Side-chain substitutions in a minibinder against a DUF1722 domain-containing protein

The starting design is a 67-residue minibinder that lays two helices against a DUF1722 domain-containing protein from Bacillales.

Target sequence, possibly one domain of the protein: MKRRGMIEKLWTEEKYKVMMHSQKHYNLIREELKKDISIETLEILINDAFKITPESGSVINTADHMWGYFKKVCTAAEKNEYMRLKEAYKKEEVPAEKMLAFIRKSADKYEVDYLQKSTVLHK

Starting binder sequence: NEFDSDSFLGRSLRFDDKFDEFDKLLDQLEKDGEDEELRKQVEEEEADLYEEFHKIMNDRFKELENQ

Predicted starting complex, target first:
Amino acid sequence: MKRRGMIEKLWTEEKYKVMMHSQKHYNLIREELKKDISIETLEILINDAFKITPESGSVINTADHMWGYFKKVCTAAEKNEYMRLKEAYKKEEVPAEKMLAFIRKSADKYEVDYLQKSTVLHK
Amino acid sequence: NEFDSDSFLGRSLRFDDKFDEFDKLLDQLEKDGEDEELRKQVEEEEADLYEEFHKIMNDRFKELENQ
Repeated sequence: MKRRGMIEKLWTEEKYKVMMHSQKHYNLIREELKKDISIETLEILINDAFKITPESGSVINTADHMWGYFKKVCTAAEKNEYMRLKEAYKKEEVPAEKMLAFIRKSADKYEVDYLQKSTVLHK
Repeated sequence: NEFDSDSFLGRSLRFDDKFDEFDKLLDQLEKDGEDEELRKQVEEEEADLYEEFHKIMNDRFKELENQ
């Protein structure tokens, strides 16, 4: 795989995990990618983001972005379950993992390759 | 060494910009007391954007598998 393809693959696989950890780093990395950064620099910036504890707003924002891939295919019951889990997370009744697990299940059901490769959904 | 905005990475970043615009709109609608019809329209446009992006990503993953 060529160096440019390696950068694309790494960012594709990690961008939602970065977004969950830090919206600031997500925005920073997007701008740095326009500057022809090395894969080594990209890895450093990604790992810096992972040192930041996710805030609830960033977790919800990330989950909503991933759920977007199902909006045209999901059933009403699946939409209602996602909304229920999101509200329960906001009320601190369930951990973020409950939302992420449901999104992972949906990605497998609907064969959304992009989400299946996204490391934020991996254990 | 000029950034190629038409490359896969460039197109992906432009989609992220559009998602940011939708994020801002939906957040504002939630905070301001919603115009339900406008919120539904924004959500439908966003869903169309996710579908388009998914097609582009699938094509790219197939290309990478062949490298």

In binder helix 1, L9 and L13 rest against target L33, while D16, D17 and D20 form salt bridges with target K15 or R30. Helix 2 sets Y50, F53, H54, M57 and F61 along a surface that includes target Y69 and Y114, and offers acidic side chains to target K71 and K72.

All structures and effects on binding are computational predictions, not measurements. Each design is made from, and compared with, the best so far, called the reference. Substitutions always refer to the binder.

1. Swapped into the starting design, L9Q and F61M are predicted to impair binding severely. Binder L9 meets target L33, and binder F61 lies against target T12, D113, Y114 and K117. The variant cannot be placed reliably. Poorer hydrophobic packing is plausible at either site, but neither substitution can be singled out.

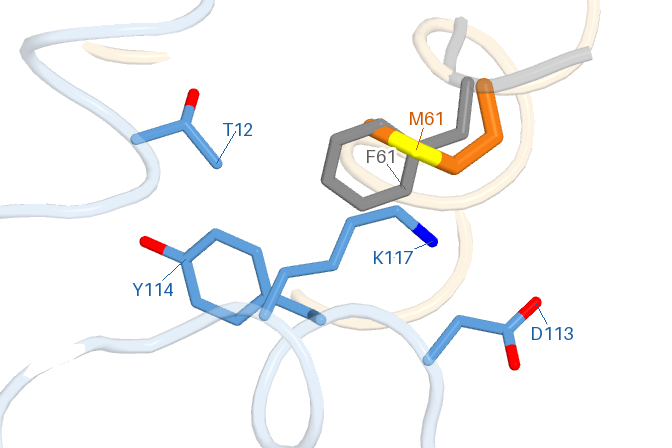
F61M overlaid on the earlier pose near target T12, D113, Y114 and K117, with the old side chain gray, the new orange and target residues blue. Dashes in these pictures mark polar contacts in a single prediction; the text follows the consensus of the predictions, so the two can differ.

2. The D16P design's predicted affinity sinks far below the reference. The aspartate forms a salt bridge with target K15 and a hydrogen bond with target Y26. Proline can supply neither and may also distort helix 1, although there is no dependable structure to show this.

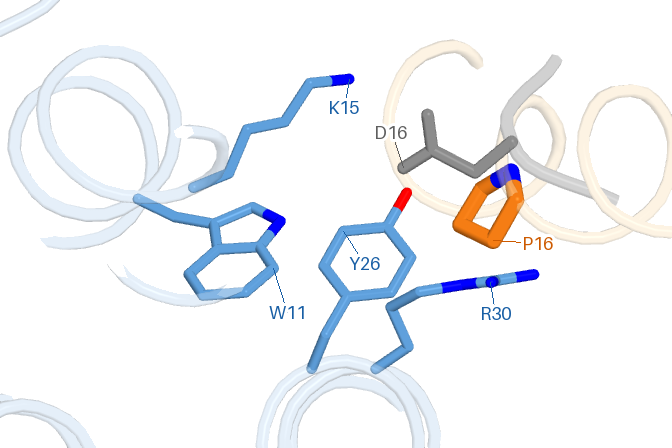
D16P overlaid on the earlier pose, with target W11, K15, Y26 and R30.

3. For L13V, the computed result is a large loss in binding. The leucine nestles among target R30, L33 and K34. The variant's placement is uncertain, but valine, shorter and less suited to a helix, probably cannot fill that space.

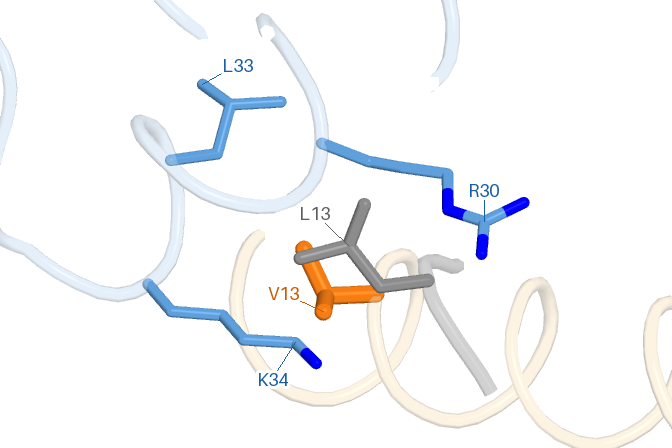
L13V beside target R30, L33 and K34.

4. Computationally, the binder carrying Y50L binds less well than the reference. The tyrosine covers target H65, G68 and Y69 and hydrogen-bonds to the H65 backbone. No clear binding mode emerges for leucine, which lacks both the ring and the hydroxyl.

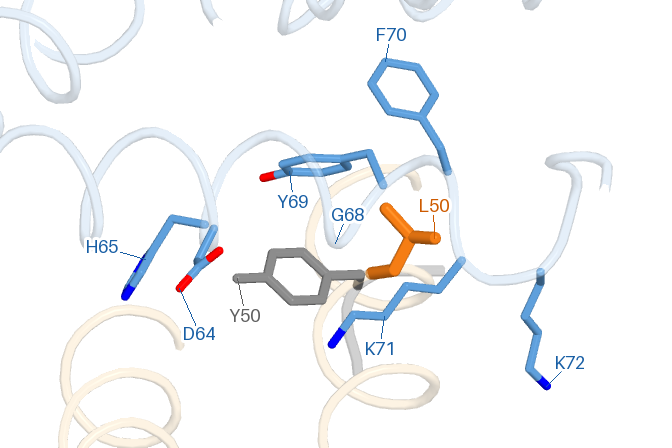
Y50L overlaid on the earlier pose, near target H65, G68 and Y69.

5. Introduced together, Y50F and L64S weaken predicted binding. Phenylalanine keeps the ring but cannot hydrogen-bond to the target H65 backbone, while binder L64 only grazes target G5. The missing hydroxyl is a possible cause, but the paired change and an unresolved pose leave this open.

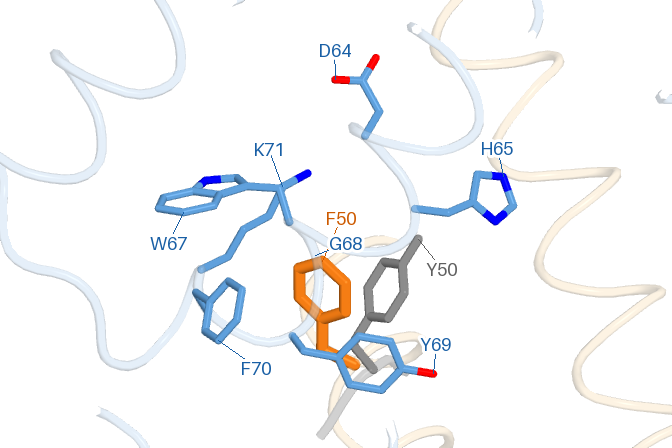
Y50F overlaid on the earlier pose, near target H65, G68 and Y69.

6. With D48E and Q67R, modelled affinity falls below the reference. Binder D48 pairs with target K72, and binder Q67 merely brushes target M1 and K2. Glutamate preserves the charge, and without a trustworthy structure the contacts do not explain the loss.

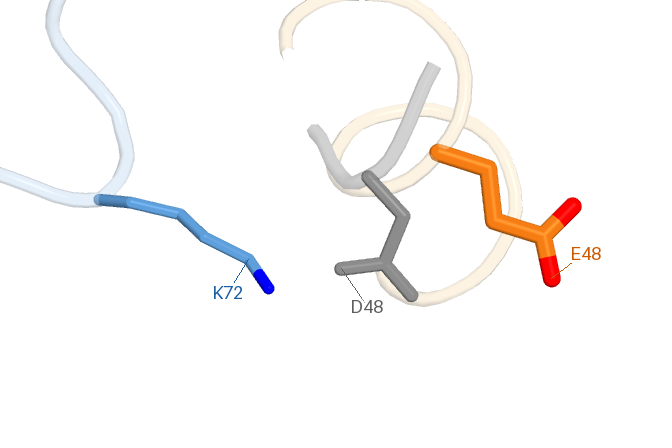
D48E overlaid on the earlier pose, beside target K72.

7. For F61Y, the prediction is a loss in binding relative to the reference. The substitution adds a hydroxyl to a ring lodged among target T12, D113, Y114 and K117. That group may be costly to accommodate, though the new geometry is uncertain.

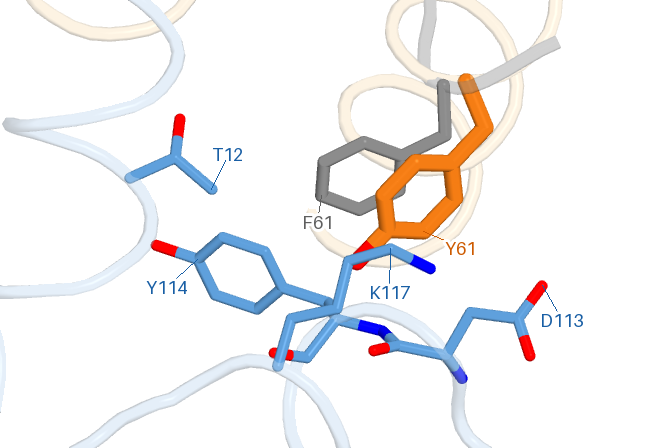
F61Y overlaid on the earlier pose, with target T12, D113, Y114 and K117.

8. The binder carrying D16E is computed to bind less favorably than the reference, and finds no convincing pose. Because the charge is retained, the interactions with target K15 and Y26 seem to depend on aspartate's shorter reach.

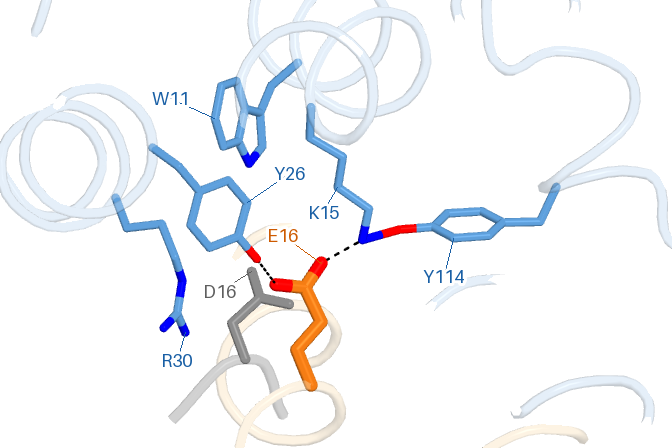
D16E near target K15, Y26 and R30.

9. Swapped into the reference, F53H boosts predicted binding. Histidine preserves phenylalanine's contact with target Y69 and Y114 and adds a hydrogen bond to Y69. A polar ring probably suits these tyrosines because it can engage a hydroxyl as well as an aromatic surface. This design becomes the reference.

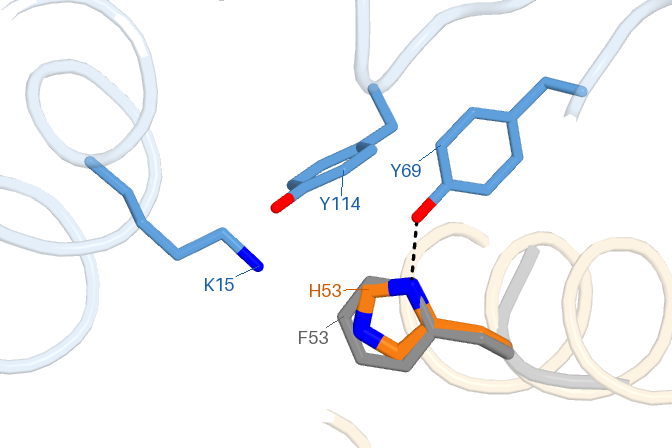
F53H beside target K15, Y69 and Y114.

10. The E2I design's expected affinity stays about level with the reference. The loop glutamate has no stable partner, whereas isoleucine leans on target R4 and D36. Contact so near the binder's terminus appears to add little, and the substitution is not kept.

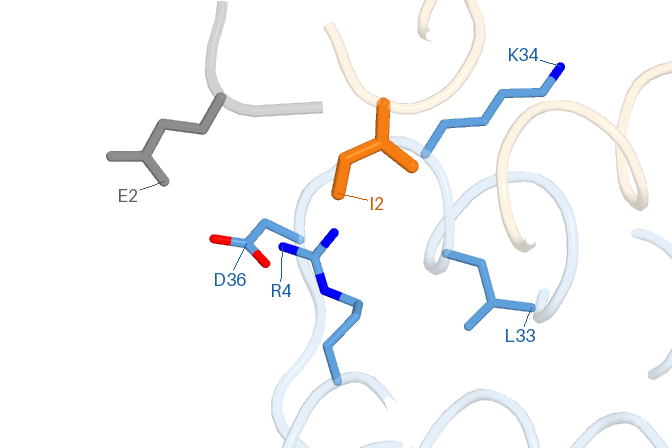
E2I with the old binder overlaid on the new pose, near target R4 and D36.

11. For E51N, the computed outcome is weaker binding. A salt bridge with target K72 gives way to a glancing contact from neutral asparagine. Binder L13 gains a backbone hydrogen bond to target R30, and binder L64 meets target G5, but these apparently do not offset the lost charge pair.

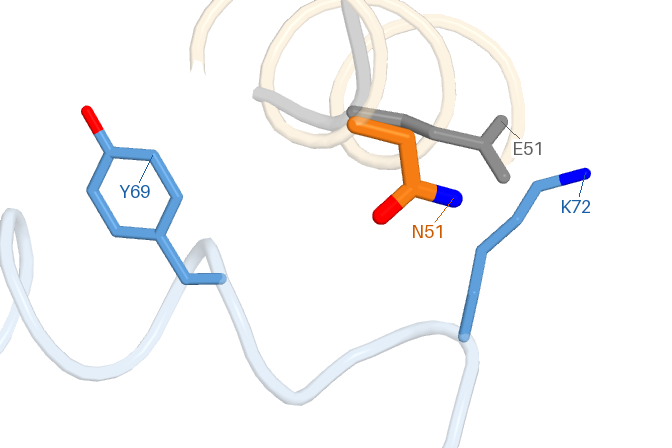
E51N beside target Y69 and K72.

12. Computationally, the F19W design binds unfavorably compared with the reference. Phenylalanine only skims target H65 and Y69, while tryptophan presses against H65. Its bulk may unsettle the interface, since binder D23, D48 and H54 lose their interactions with target H65, K72 and Y69, respectively.

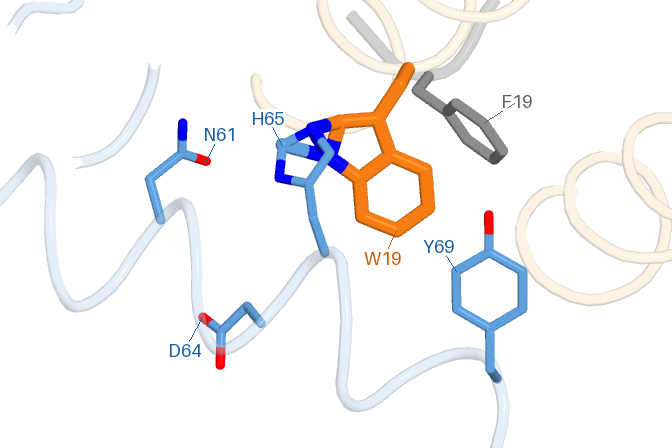
F19W near target N61, D64, H65 and Y69.

13. Placed in the reference, D16V sharply impairs predicted binding and leaves the pose undetermined. Valine cannot replace the salt bridge with target K15. Taken with the proline and glutamate designs, this suggests that both charge and shape matter here.

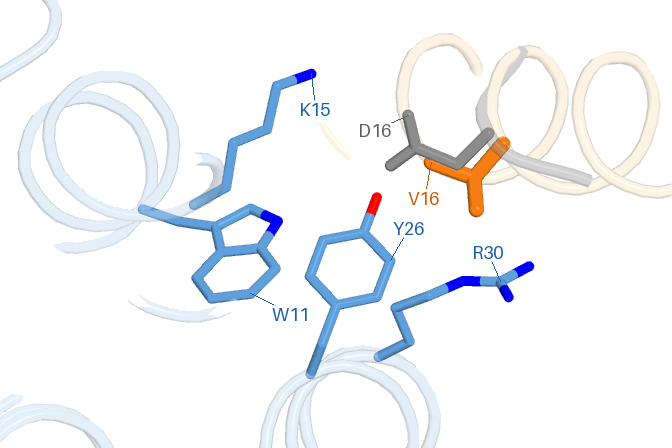
D16V with target W11, K15, Y26 and R30.

14. The F8A design's predicted affinity remains close to the reference. Alanine keeps only a trace of the ring's contact with target E8, and binder R60 now packs against that glutamate. The ring seems dispensable, but the substitution is not carried forward.

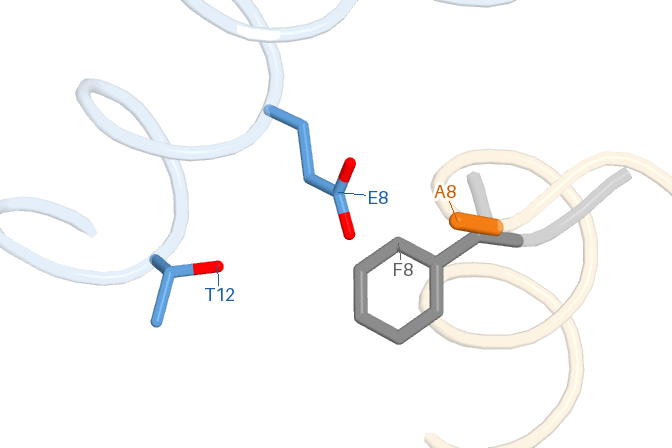
F8A beside target E8 and T12.

15. For D23L, the modelled result is a large loss in binding. Leucine touches target H65 but cannot reproduce aspartate's hydrogen bond to it. The binder shifts, gaining some contacts while its L13, E46 and A47 lose theirs with target K34, K71 and K72, respectively. The polar link may help hold it in register.

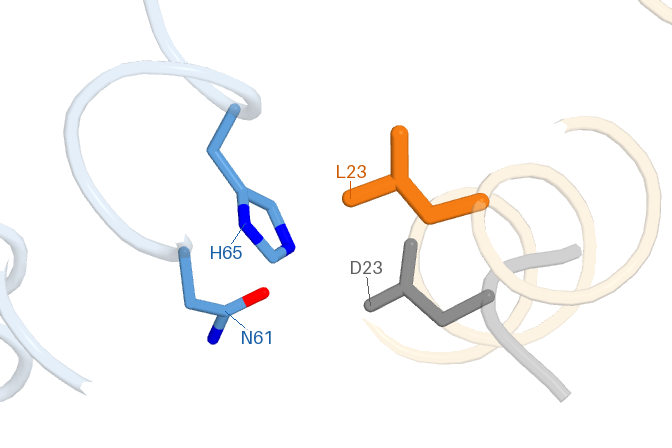
D23L beside target N61 and H65.

16. The binder carrying E46K and H53F is computed to bind worse than the reference. Lysine loses the salt bridge with target K71, which binder E43 takes over, and phenylalanine gives up the hydrogen bond to target Y69. Design 9 suggests that the reversion contributes; the effect of E46K alone is unknown.

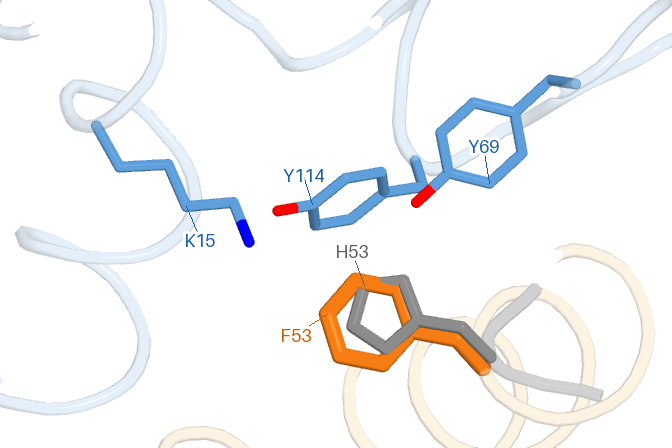
H53F beside target K15, Y69 and Y114.

17. Swapped into the reference, D23Q leaves predicted binding essentially unchanged. Glutamine keeps the hydrogen bond to target H65 and adds another to target N61, while binder D20 trades its salt bridge with target R30 for a hydrogen bond to target H65. Set beside D23L, this suggests that hydrogen bonding matters more than charge here. The reference retains D23.

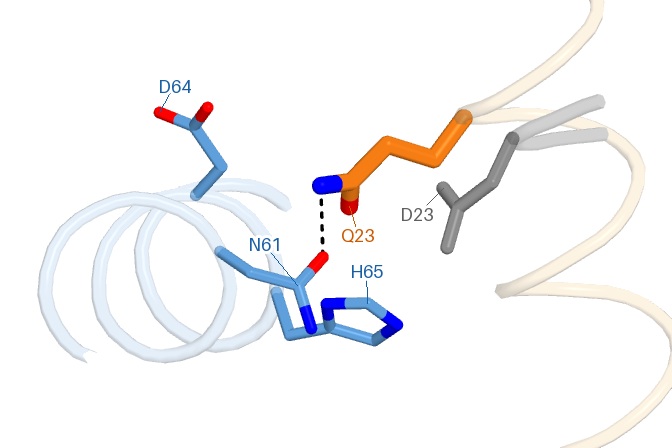
D23Q near target N61, D64 and H65.

18. The D17E design's predicted affinity rises above the reference. The salt bridge moves from target R30 to target K34. Since binder D20 also serves target R30, the longer side chain may distribute the charge pairing more usefully. This design, which also carries F53H, becomes the reference.

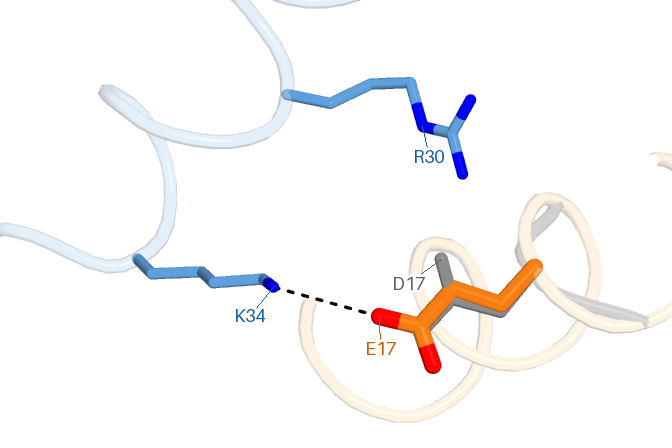
D17E beside target R30 and K34.

19. For G10K with S12F, the computed result is a large gain in binding. Neither original residue has a lasting target contact, but the new phenylalanine settles against target W11, T12, K15 and Y114. Binder S5 and D6 also engage target R4, while binder L9 leaves target L33. Ring burial may help, and lysine, though without a steady partner, may stabilize the helix better than glycine. Their contributions cannot be separated, and both are kept.

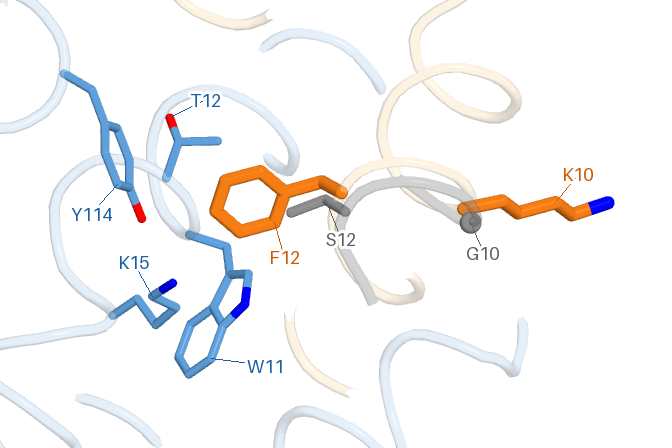
S12F and G10K, with target W11, T12, K15 and Y114.

The best design overall carries G10K, S12F, D17E and F53H. Its interface is modelled with confidence, and it is predicted to bind far better than the starting design.

Final binder sequence: NEFDSDSFLKRFLRFDEKFDEFDKLLDQLEKDGEDEELRKQVEEEEADLYEEHHKIMNDRFKELENQ

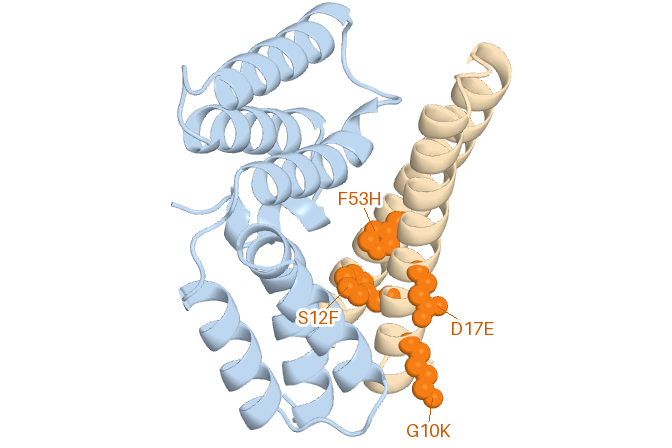
The final complex, with the target pale blue, the binder pale orange and side chains that differ from the start as orange spheres.

On binder helix 1, the predictions favor leucine at 13 against target R30 and L33, aspartate at 16 facing target K15, and glutamate at 17 reaching target K34. Position 23 is best served by a hydrogen-bonding partner for target H65, either aspartate or glutamine. Phenylalanine at 12, beside target W11 and Y114, is favored together with lysine at 10. Positions 2 and 8 appear more tolerant.

On helix 2, they favor tyrosine at 50 over target H65 and G68, histidine at 53 bonding to target Y69, an acidic side chain at 51 for target K72, and phenylalanine at 61 against target D113, Y114 and K117. They argue against shortening binder L13, enlarging binder F19, or putting hydrophobic residues at 16 and 23. Even conservative substitutions call for care, since lengthening aspartate to glutamate lowers predicted binding at 16 and raises it at 17.